Researcher: The target is an archease domain-containing protein from Phycisphaerales, possibly just one domain of it: MTTHVFRFRFASGVDLAEAESTLHLAILAVEGLFGEARVRMEVSYCMDAPRSALLIDGGSTVGDAVIRIFTAFLTREFGAGAFSVRRVAAATRICQRDRVSSWTAA

The starting design is a 63-residue minibinder: SRLKEMLMRIAASARDVLLPFLIDEPKARGLGDTDETRAEIERALASALGNIYRYVDYVINNN

The predicted pose of the binder on its target:
Amino acid sequence: MTTHVFRFRFASGVDLAEAESTLHLAILAVEGLFGEARVRMEVSYCMDAPRSALLIDGGSTVGDAVIRIFTAFLTREFGAGAFSVRRVAAATRICQRDRVSSWTAA
Amino acid sequence: SRLKEMLMRIAASARDVLLPFLIDEPKARGLGDTDETRAEIERALASALGNIYRYVDYVINNN
């Protein structure tokens, strides 16, 4: 199974809590578009706070929508220069979960 | 607070972010420019905005 995991890394001026809240808004919007059940099945994310980063599993139509809307919100709120995005290895290797990594059922 | 102000700003511009997505993502359609197609886009938009507005209202009222 090949997945598309996207790593967002934020400049030092960006409050990571604000970035995470922005992601929650993007997820809520996509839930309104596609339904909560699909989002819960198809989207997950985790925080990498020490590196001011977060990772999103965007390997589906729903996940792509979250990435696109999240990126648009970030750009308008913080500016395009405030973050970078790259595709990385599968979520299980990059998002090492301890106990608090996902807002949905894992 | 700063978080509340940010959330209100995002909510205020959310339509401008979502509308192009709703038009572009269902692109590739031989869809007619019909009242039914426009109504579906408006319903999806209202549903997404409603979720955002409820969350922002919740945060504002519980802080």

Where does it sit?

Modeller: The structures and binding effects here are all computed, and none is measured. Two binder helices cover a helical, largely nonpolar patch that includes the target's Leu25, Leu28, Ala29, Leu33, Ile69 and Phe73. Around it, the binder's Arg2, Arg9 and Glu25 form salt bridges with the target's Glu18, Glu77 and Arg68, respectively. Each design mutates the binder and is compared with the parent, the best design so far.

Researcher: How does the design with methionine 6 to histidine bind?

Modeller: More weakly than the parent, by prediction. Met6, in the first helix, lies against the target's Glu18 and Glu77. Histidine keeps those contacts, reaches Phe78, and hydrogen-bonds to Thr22 and the Glu18 backbone. These gains don't explain the decline, and the mutation is dropped.

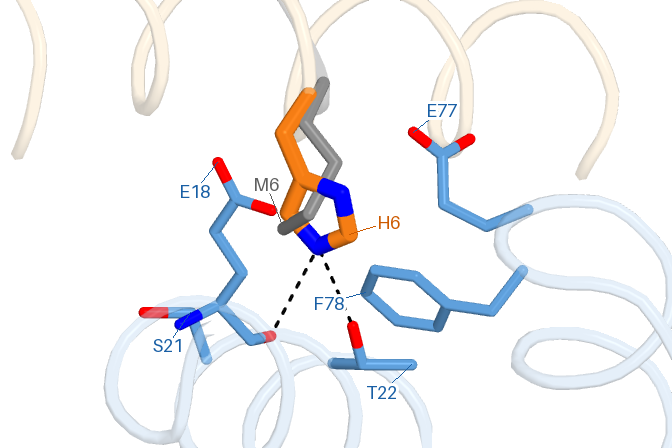
Methionine 6 to histidine near the target's Glu18, Thr22 and Glu77, with the old side chain gray, the new one orange and target residues blue. Only one of the repeated predictions is pictured each time, with dashes for its possible hydrogen bonds; the description keeps to bonds found in a majority of the models.

Researcher: Does alanine 48 to aspartate give a tighter hold?

Modeller: Seemingly not; the predicted grip loosens greatly. Ala48, in the second helix, nestles against the target's Ala29 and Leu33. With aspartate, no reliable placement emerges, probably because a charge is costly to bury in that nonpolar spot.

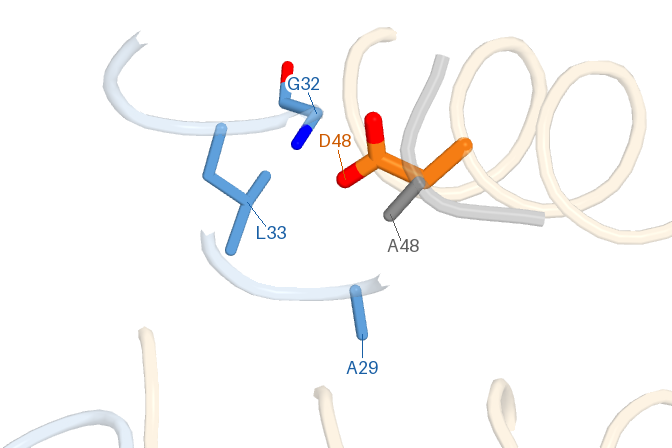
Alanine 48 to aspartate, with the target's Ala29, Gly32 and Leu33.

Researcher: What does alanine 48 to serine do?

Modeller: Predicted binding is essentially unchanged. Serine loses the target's Leu33 but stays against Ala29 and hydrogen-bonds to its backbone. A small polar group seems acceptable when it finds a partner. The parent keeps alanine.

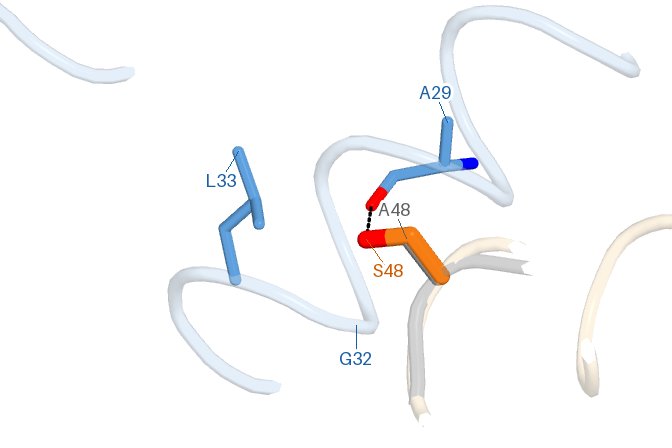
Alanine 48 to serine, with the target's Ala29, Gly32 and Leu33.

Researcher: Does isoleucine 10 to valine improve affinity?

Modeller: No, computed affinity is about equal. Ile10, in the first helix, meets the target's Thr22, Leu25 and Phe73. The shorter valine trades Thr22 for Glu77 but retains the hydrophobic partners, which may be enough. The parent stays.

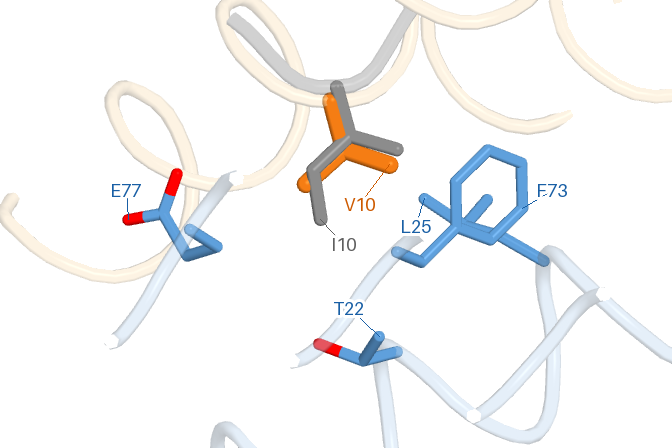
Isoleucine 10 to valine, with the target's Thr22, Leu25, Phe73 and Glu77.

Researcher: How does leucine 3 to glutamine with asparagine 51 to tryptophan compare?

Modeller: It is predicted to bind more weakly, so neither is kept. Gln3 exchanges leucine's contact with the target's Glu18 for a hydrogen bond to Ser21. In the second helix, Trp51 still touches the target's Leu28 and reaches Thr104, but loses asparagine's hydrogen bond to the Leu28 backbone. Either mutation could be responsible.

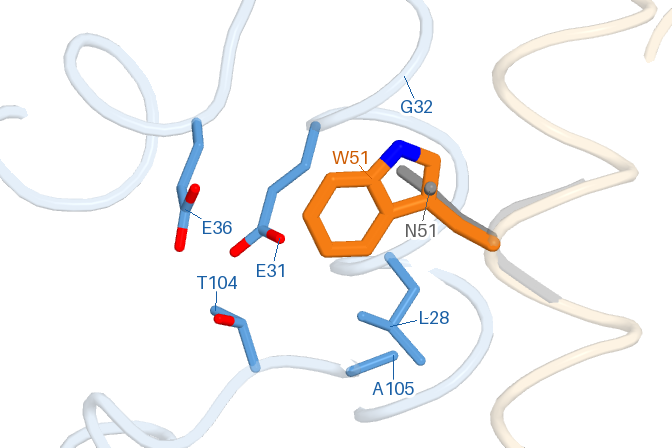
Asparagine 51 to tryptophan, with target residues including Leu28, Gly32 and Thr104.

Researcher: Is the hold tighter with isoleucine 52 to lysine?

Modeller: Apparently not; the modelled grip is far looser. Ile52 rests on the target's Ala29, and the lysine design has no dependable bound arrangement. The likely problem is a charge inside the hydrophobic interface. Isoleucine stays.

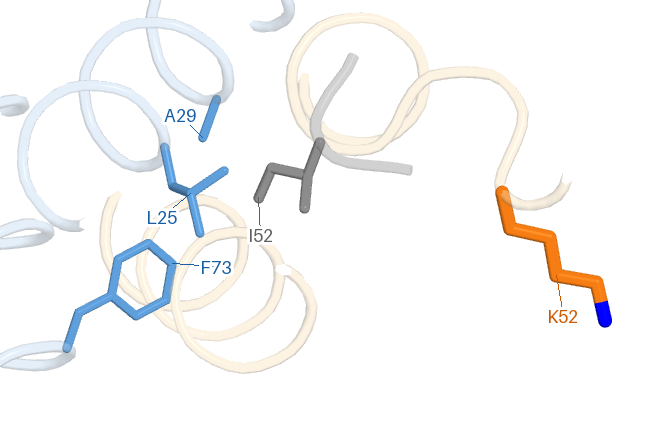
Isoleucine 52 to lysine, laid onto the parent's pose, with the target's Leu25, Ala29 and Phe73.

Researcher: What follows from leucine 3 to methionine plus isoleucine 10 to histidine?

Modeller: Predicted binding becomes stronger, and this is the new parent. Met3 extends leucine's contact with the target's Glu18 to Ala17 and Ser21. His10 preserves isoleucine's contacts, adds Glu77 and hydrogen-bonds to Thr22, which plausibly suits a spot where polar and nonpolar surfaces meet. Elsewhere, the binder's Ser13 gains the target's Arg76, while Val17 loses the target's Ala72. The credit can't be divided between the mutations.

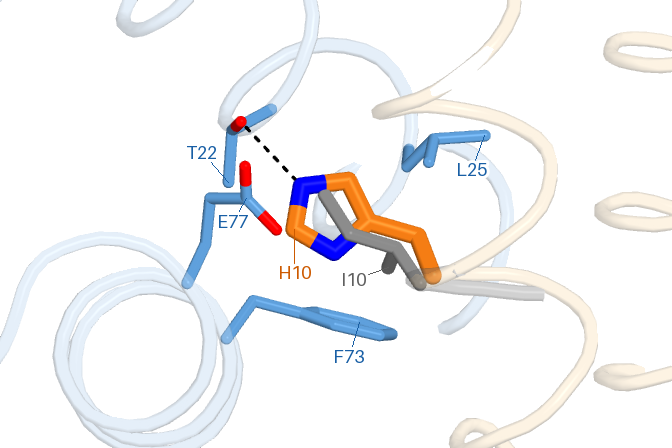
Isoleucine 10 to histidine, with the target's Thr22, Leu25, Phe73 and Glu77.

Researcher: Does asparagine 51 to proline give better affinity?

Modeller: Yes, better predicted affinity, so it joins the parent. Proline stays against the target's Leu28 without asparagine's backbone hydrogen bond. The binder's Val17 regains the target's Ala72 and Ile52 reaches Phe73, while Ser47 no longer nestles against Gly32. Proline often bends helices, so it may reseat this one favorably, though that is an inference.

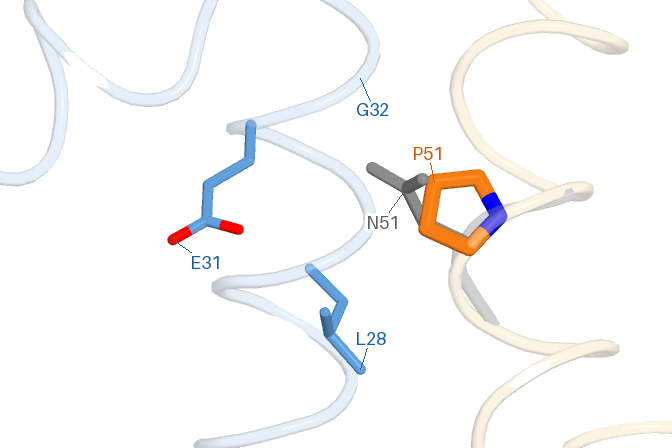
Asparagine 51 to proline, with the target's Leu28, Glu31 and Gly32.

Researcher: How does this parent bind with methionine 6 to histidine and alanine 44 to glutamate?

Modeller: Much as before, in the prediction. His6 adds the target's Phe78 and hydrogen bonds to Ser21, Thr22, Glu77 and the Glu18 backbone. Glu44, like alanine, only grazes the target's Leu33. Meanwhile, the binder's Phe21 loses Leu33 and Ile52 loses the target's Ala29, perhaps offsetting the polar gains. Neither mutation is kept.

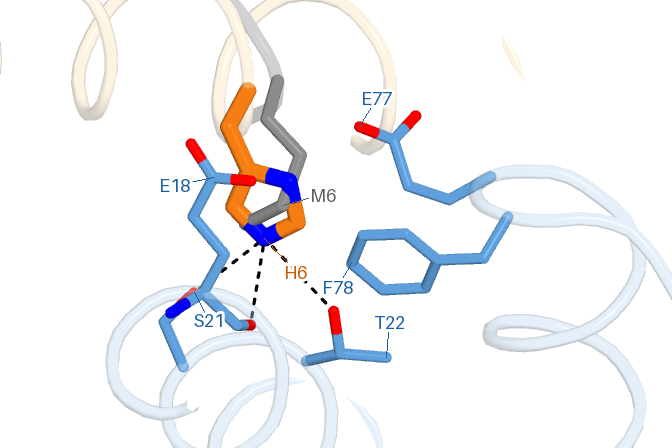
Methionine 6 to histidine, with the target's Glu18, Ser21, Thr22, Glu77 and Phe78.

Researcher: Does histidine 10 to isoleucine with isoleucine 52 to phenylalanine hold on more tightly?

Modeller: Seemingly not; the computed grip weakens sharply, and both are dropped. Ile10 touches the same target residues as histidine but cannot hydrogen-bond to Thr22. Phe52 keeps the target's Phe73 and swaps Ala29 for Leu25. The lost bond may matter, or the ring may be too bulky; this pair can't separate them.

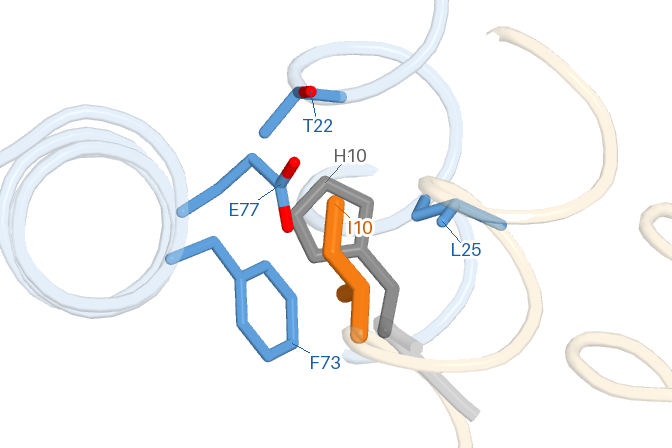
Histidine 10 to isoleucine, with the target's Thr22, Leu25, Phe73 and Glu77.

Researcher: What is the effect of methionine 6 to histidine with methionine 8 to glutamine?

Modeller: Predicted binding hardly changes, so the parent stays. Position 8 has no lasting target contact with either residue. His6 forms the same hydrogen bonds, and the binder's Phe21 and Ile52 lose the same contacts as before. Its Tyr55 also reaches the target's Trp103, without net benefit.

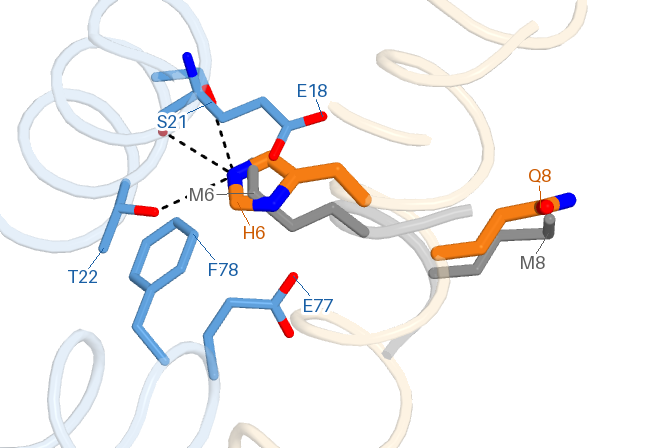
Methionine 6 to histidine and methionine 8 to glutamine, with target residues including Glu18, Thr22 and Glu77.

Researcher: Is affinity better with methionine 6 to histidine and aspartate 16 to glutamate?

Modeller: No, it is predicted to be about equal, and neither is kept. Either acid at binder position 16 forms a salt bridge with the target's Arg76. His6 repeats its trade of hydrophobic contacts elsewhere for hydrogen bonds. Its different result in the starting design suggests that the surrounding sequence matters.

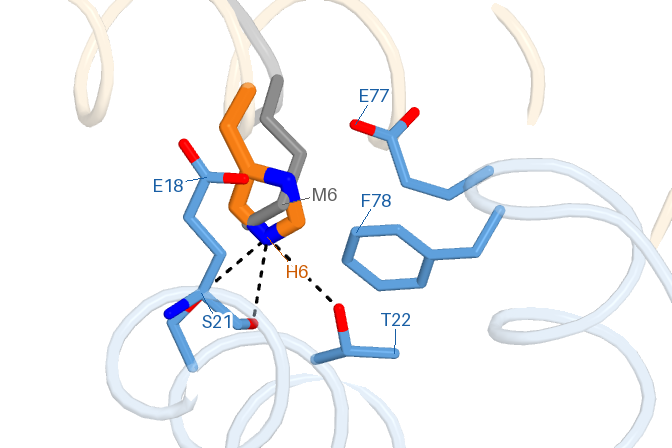
Methionine 6 to histidine, with the target's Glu18, Ser21, Thr22, Glu77 and Phe78.

Researcher: How does serine 13 to threonine with aspartate 24 to serine fare?

Modeller: It is expected to bind about as well as the parent, which stays. Thr13 leans on the target's Arg76 as serine does. Ser24 replaces aspartate's salt bridge to the target's Arg68 with a hydrogen bond, so a neutral polar partner may suffice there.

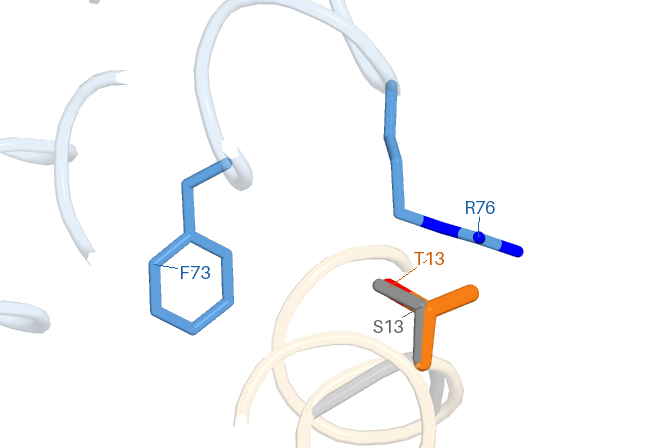
Serine 13 to threonine, with the target's Phe73 and Arg76.

Researcher: Do arginine 2 to proline and arginine 9 to phenylalanine tighten the grip?

Modeller: Apparently not; it loosens greatly in the prediction, so both arginines stay. Their salt bridges to the target's Glu18 and Glu77 disappear. Pro2 scarcely reaches Glu18, and Phe9 lies against Arg76 and Glu77. The binder's His10 gains a hydrogen bond to Glu77, but that probably can't replace the charge pairing. Each arginine's share is unknown.

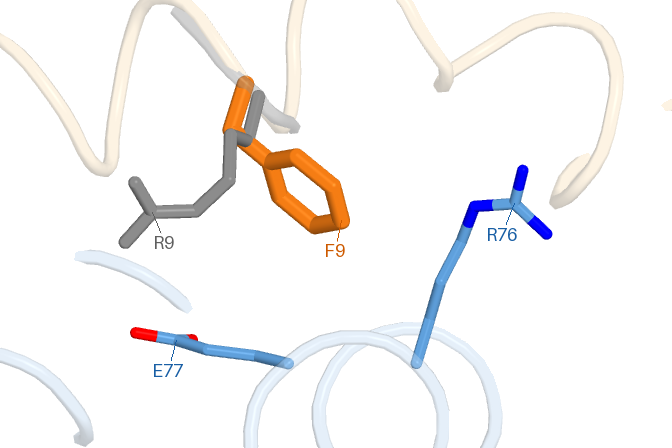
Arginine 9 to phenylalanine, with the target's Arg76 and Glu77.

Researcher: What do methionine 6 to lysine and valine 17 to phenylalanine do?

Modeller: Predicted binding becomes far weaker, and both are discarded. In the parent, Met6 touches the target's Glu18 and Glu77, while Val17 fits against Ala72, Phe73 and Arg76. This design has no trustworthy placement. Crowding by Phe17 is plausible, but lysine could also contribute despite the nearby acids.

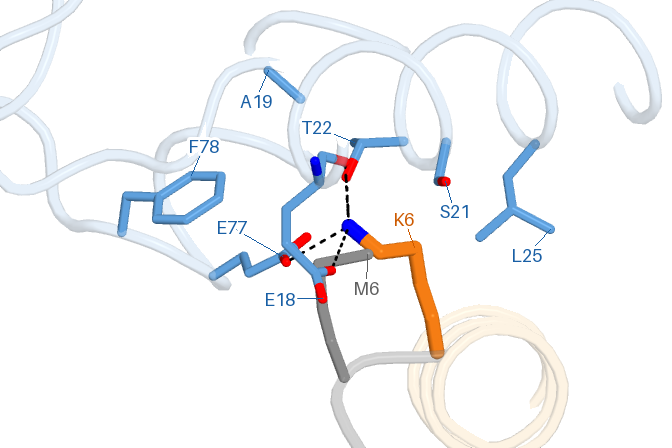
Methionine 6 to lysine, with target residues including Glu18, Thr22, Leu25 and Glu77.

Researcher: Does glutamate 25 to aspartate raise affinity?

Modeller: No, modelled affinity is about the same. The binder's Glu25 pairs with the target's Arg68 in the starting design but has no persistent contact in this parent. Neither does aspartate, so shortening the side chain presumably matters little. Glutamate stays.

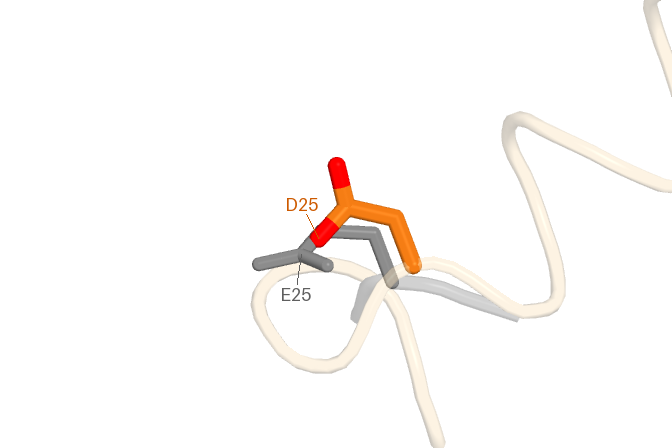
Glutamate 25 to aspartate, with no target residue close enough to be drawn.

Researcher: How does phenylalanine 21 to valine with alanine 48 to leucine bind?

Modeller: More weakly than the parent, by prediction, so neither is kept. Phe21 spans the target's Leu33, Ala65, Arg68 and Ile69; valine reaches only the last two. Leu48 keeps the target's Leu33 but shifts from Ala29 to Gly32, and the binder's Leu22 loses Leu33. Shrinking one side chain and enlarging the other may both disturb the fit.

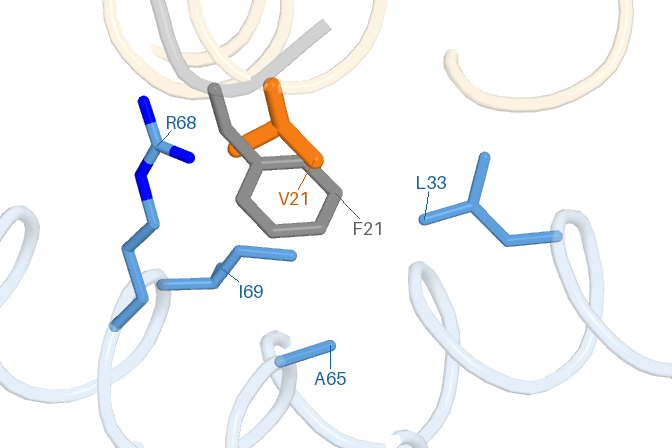
Phenylalanine 21 to valine, with the target's Leu33, Ala65, Arg68 and Ile69.

Researcher: Does methionine 6 to tyrosine with isoleucine 52 to tryptophan hold more tightly?

Modeller: Seemingly not; the predicted grip is far looser, with no credible bound arrangement, and the parent stays. Large rings replace Met6, beside the target's Glu18 and Glu77, and Ile52, against Ala29 and Phe73. Together with the Phe52 design, this suggests limited room at 52, though neither tests it alone.

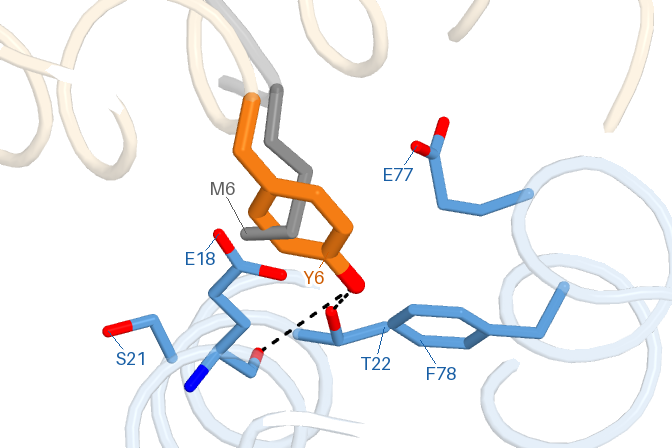
Methionine 6 to tyrosine, with the target's Glu18, Ser21, Thr22, Glu77 and Phe78.

Researcher: Which design is best overall?

Modeller: The one carrying leucine 3 to methionine, isoleucine 10 to histidine and asparagine 51 to proline. It has a confidently modelled interface and is predicted to bind better than the starting design: SRMKEMLMRHAASARDVLLPFLIDEPKARGLGDTDETRAEIERALASALGPIYRYVDYVINNN

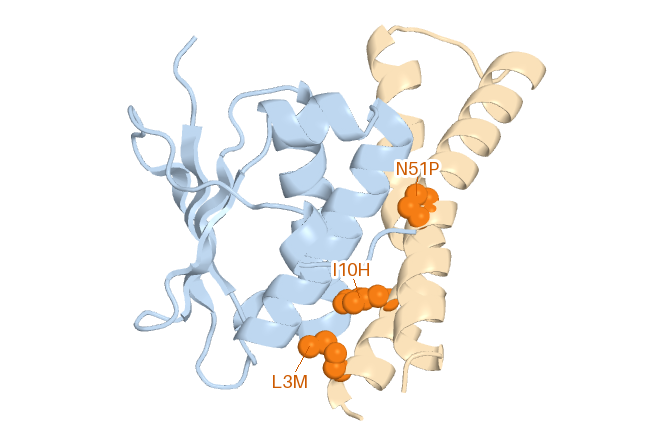
The final complex, with the target pale blue, the binder pale orange and side chains that differ from the start as orange spheres.

Researcher: What does this target want from a binder?

Modeller: The predictions favor a closely fitted hydrophobic center. The binder's Leu7, Ala14, Val17, Leu18, Phe21, Leu22, Ala48, Ile52 and Tyr55 cover the patch around the target's Leu25, Ala29, Leu33 and Phe73. Position 48 suits a small, uncharged residue, 52 suits isoleucine, and 51 does better with proline than asparagine. Met3 and His10 are favored as a pair, with histidine hydrogen-bonding to the target's Thr22. Nothing tried improves on Met6.

At the rim, the predictions favor keeping the binder's Arg2 and Arg9 opposite the target's Glu18 and Glu77. Either acid serves at binder position 16, facing Arg76, and positions 8, 13, 24, 25 and 44 appear tolerant of the changes tried.

Above all, they disfavor aspartate at 48 and lysine at 52. Less certainly, because the mutations come in pairs, they argue against aromatic rings at 17 or 52 and against shrinking Phe21. Extra hydrogen bonds alone do not guarantee better predicted binding.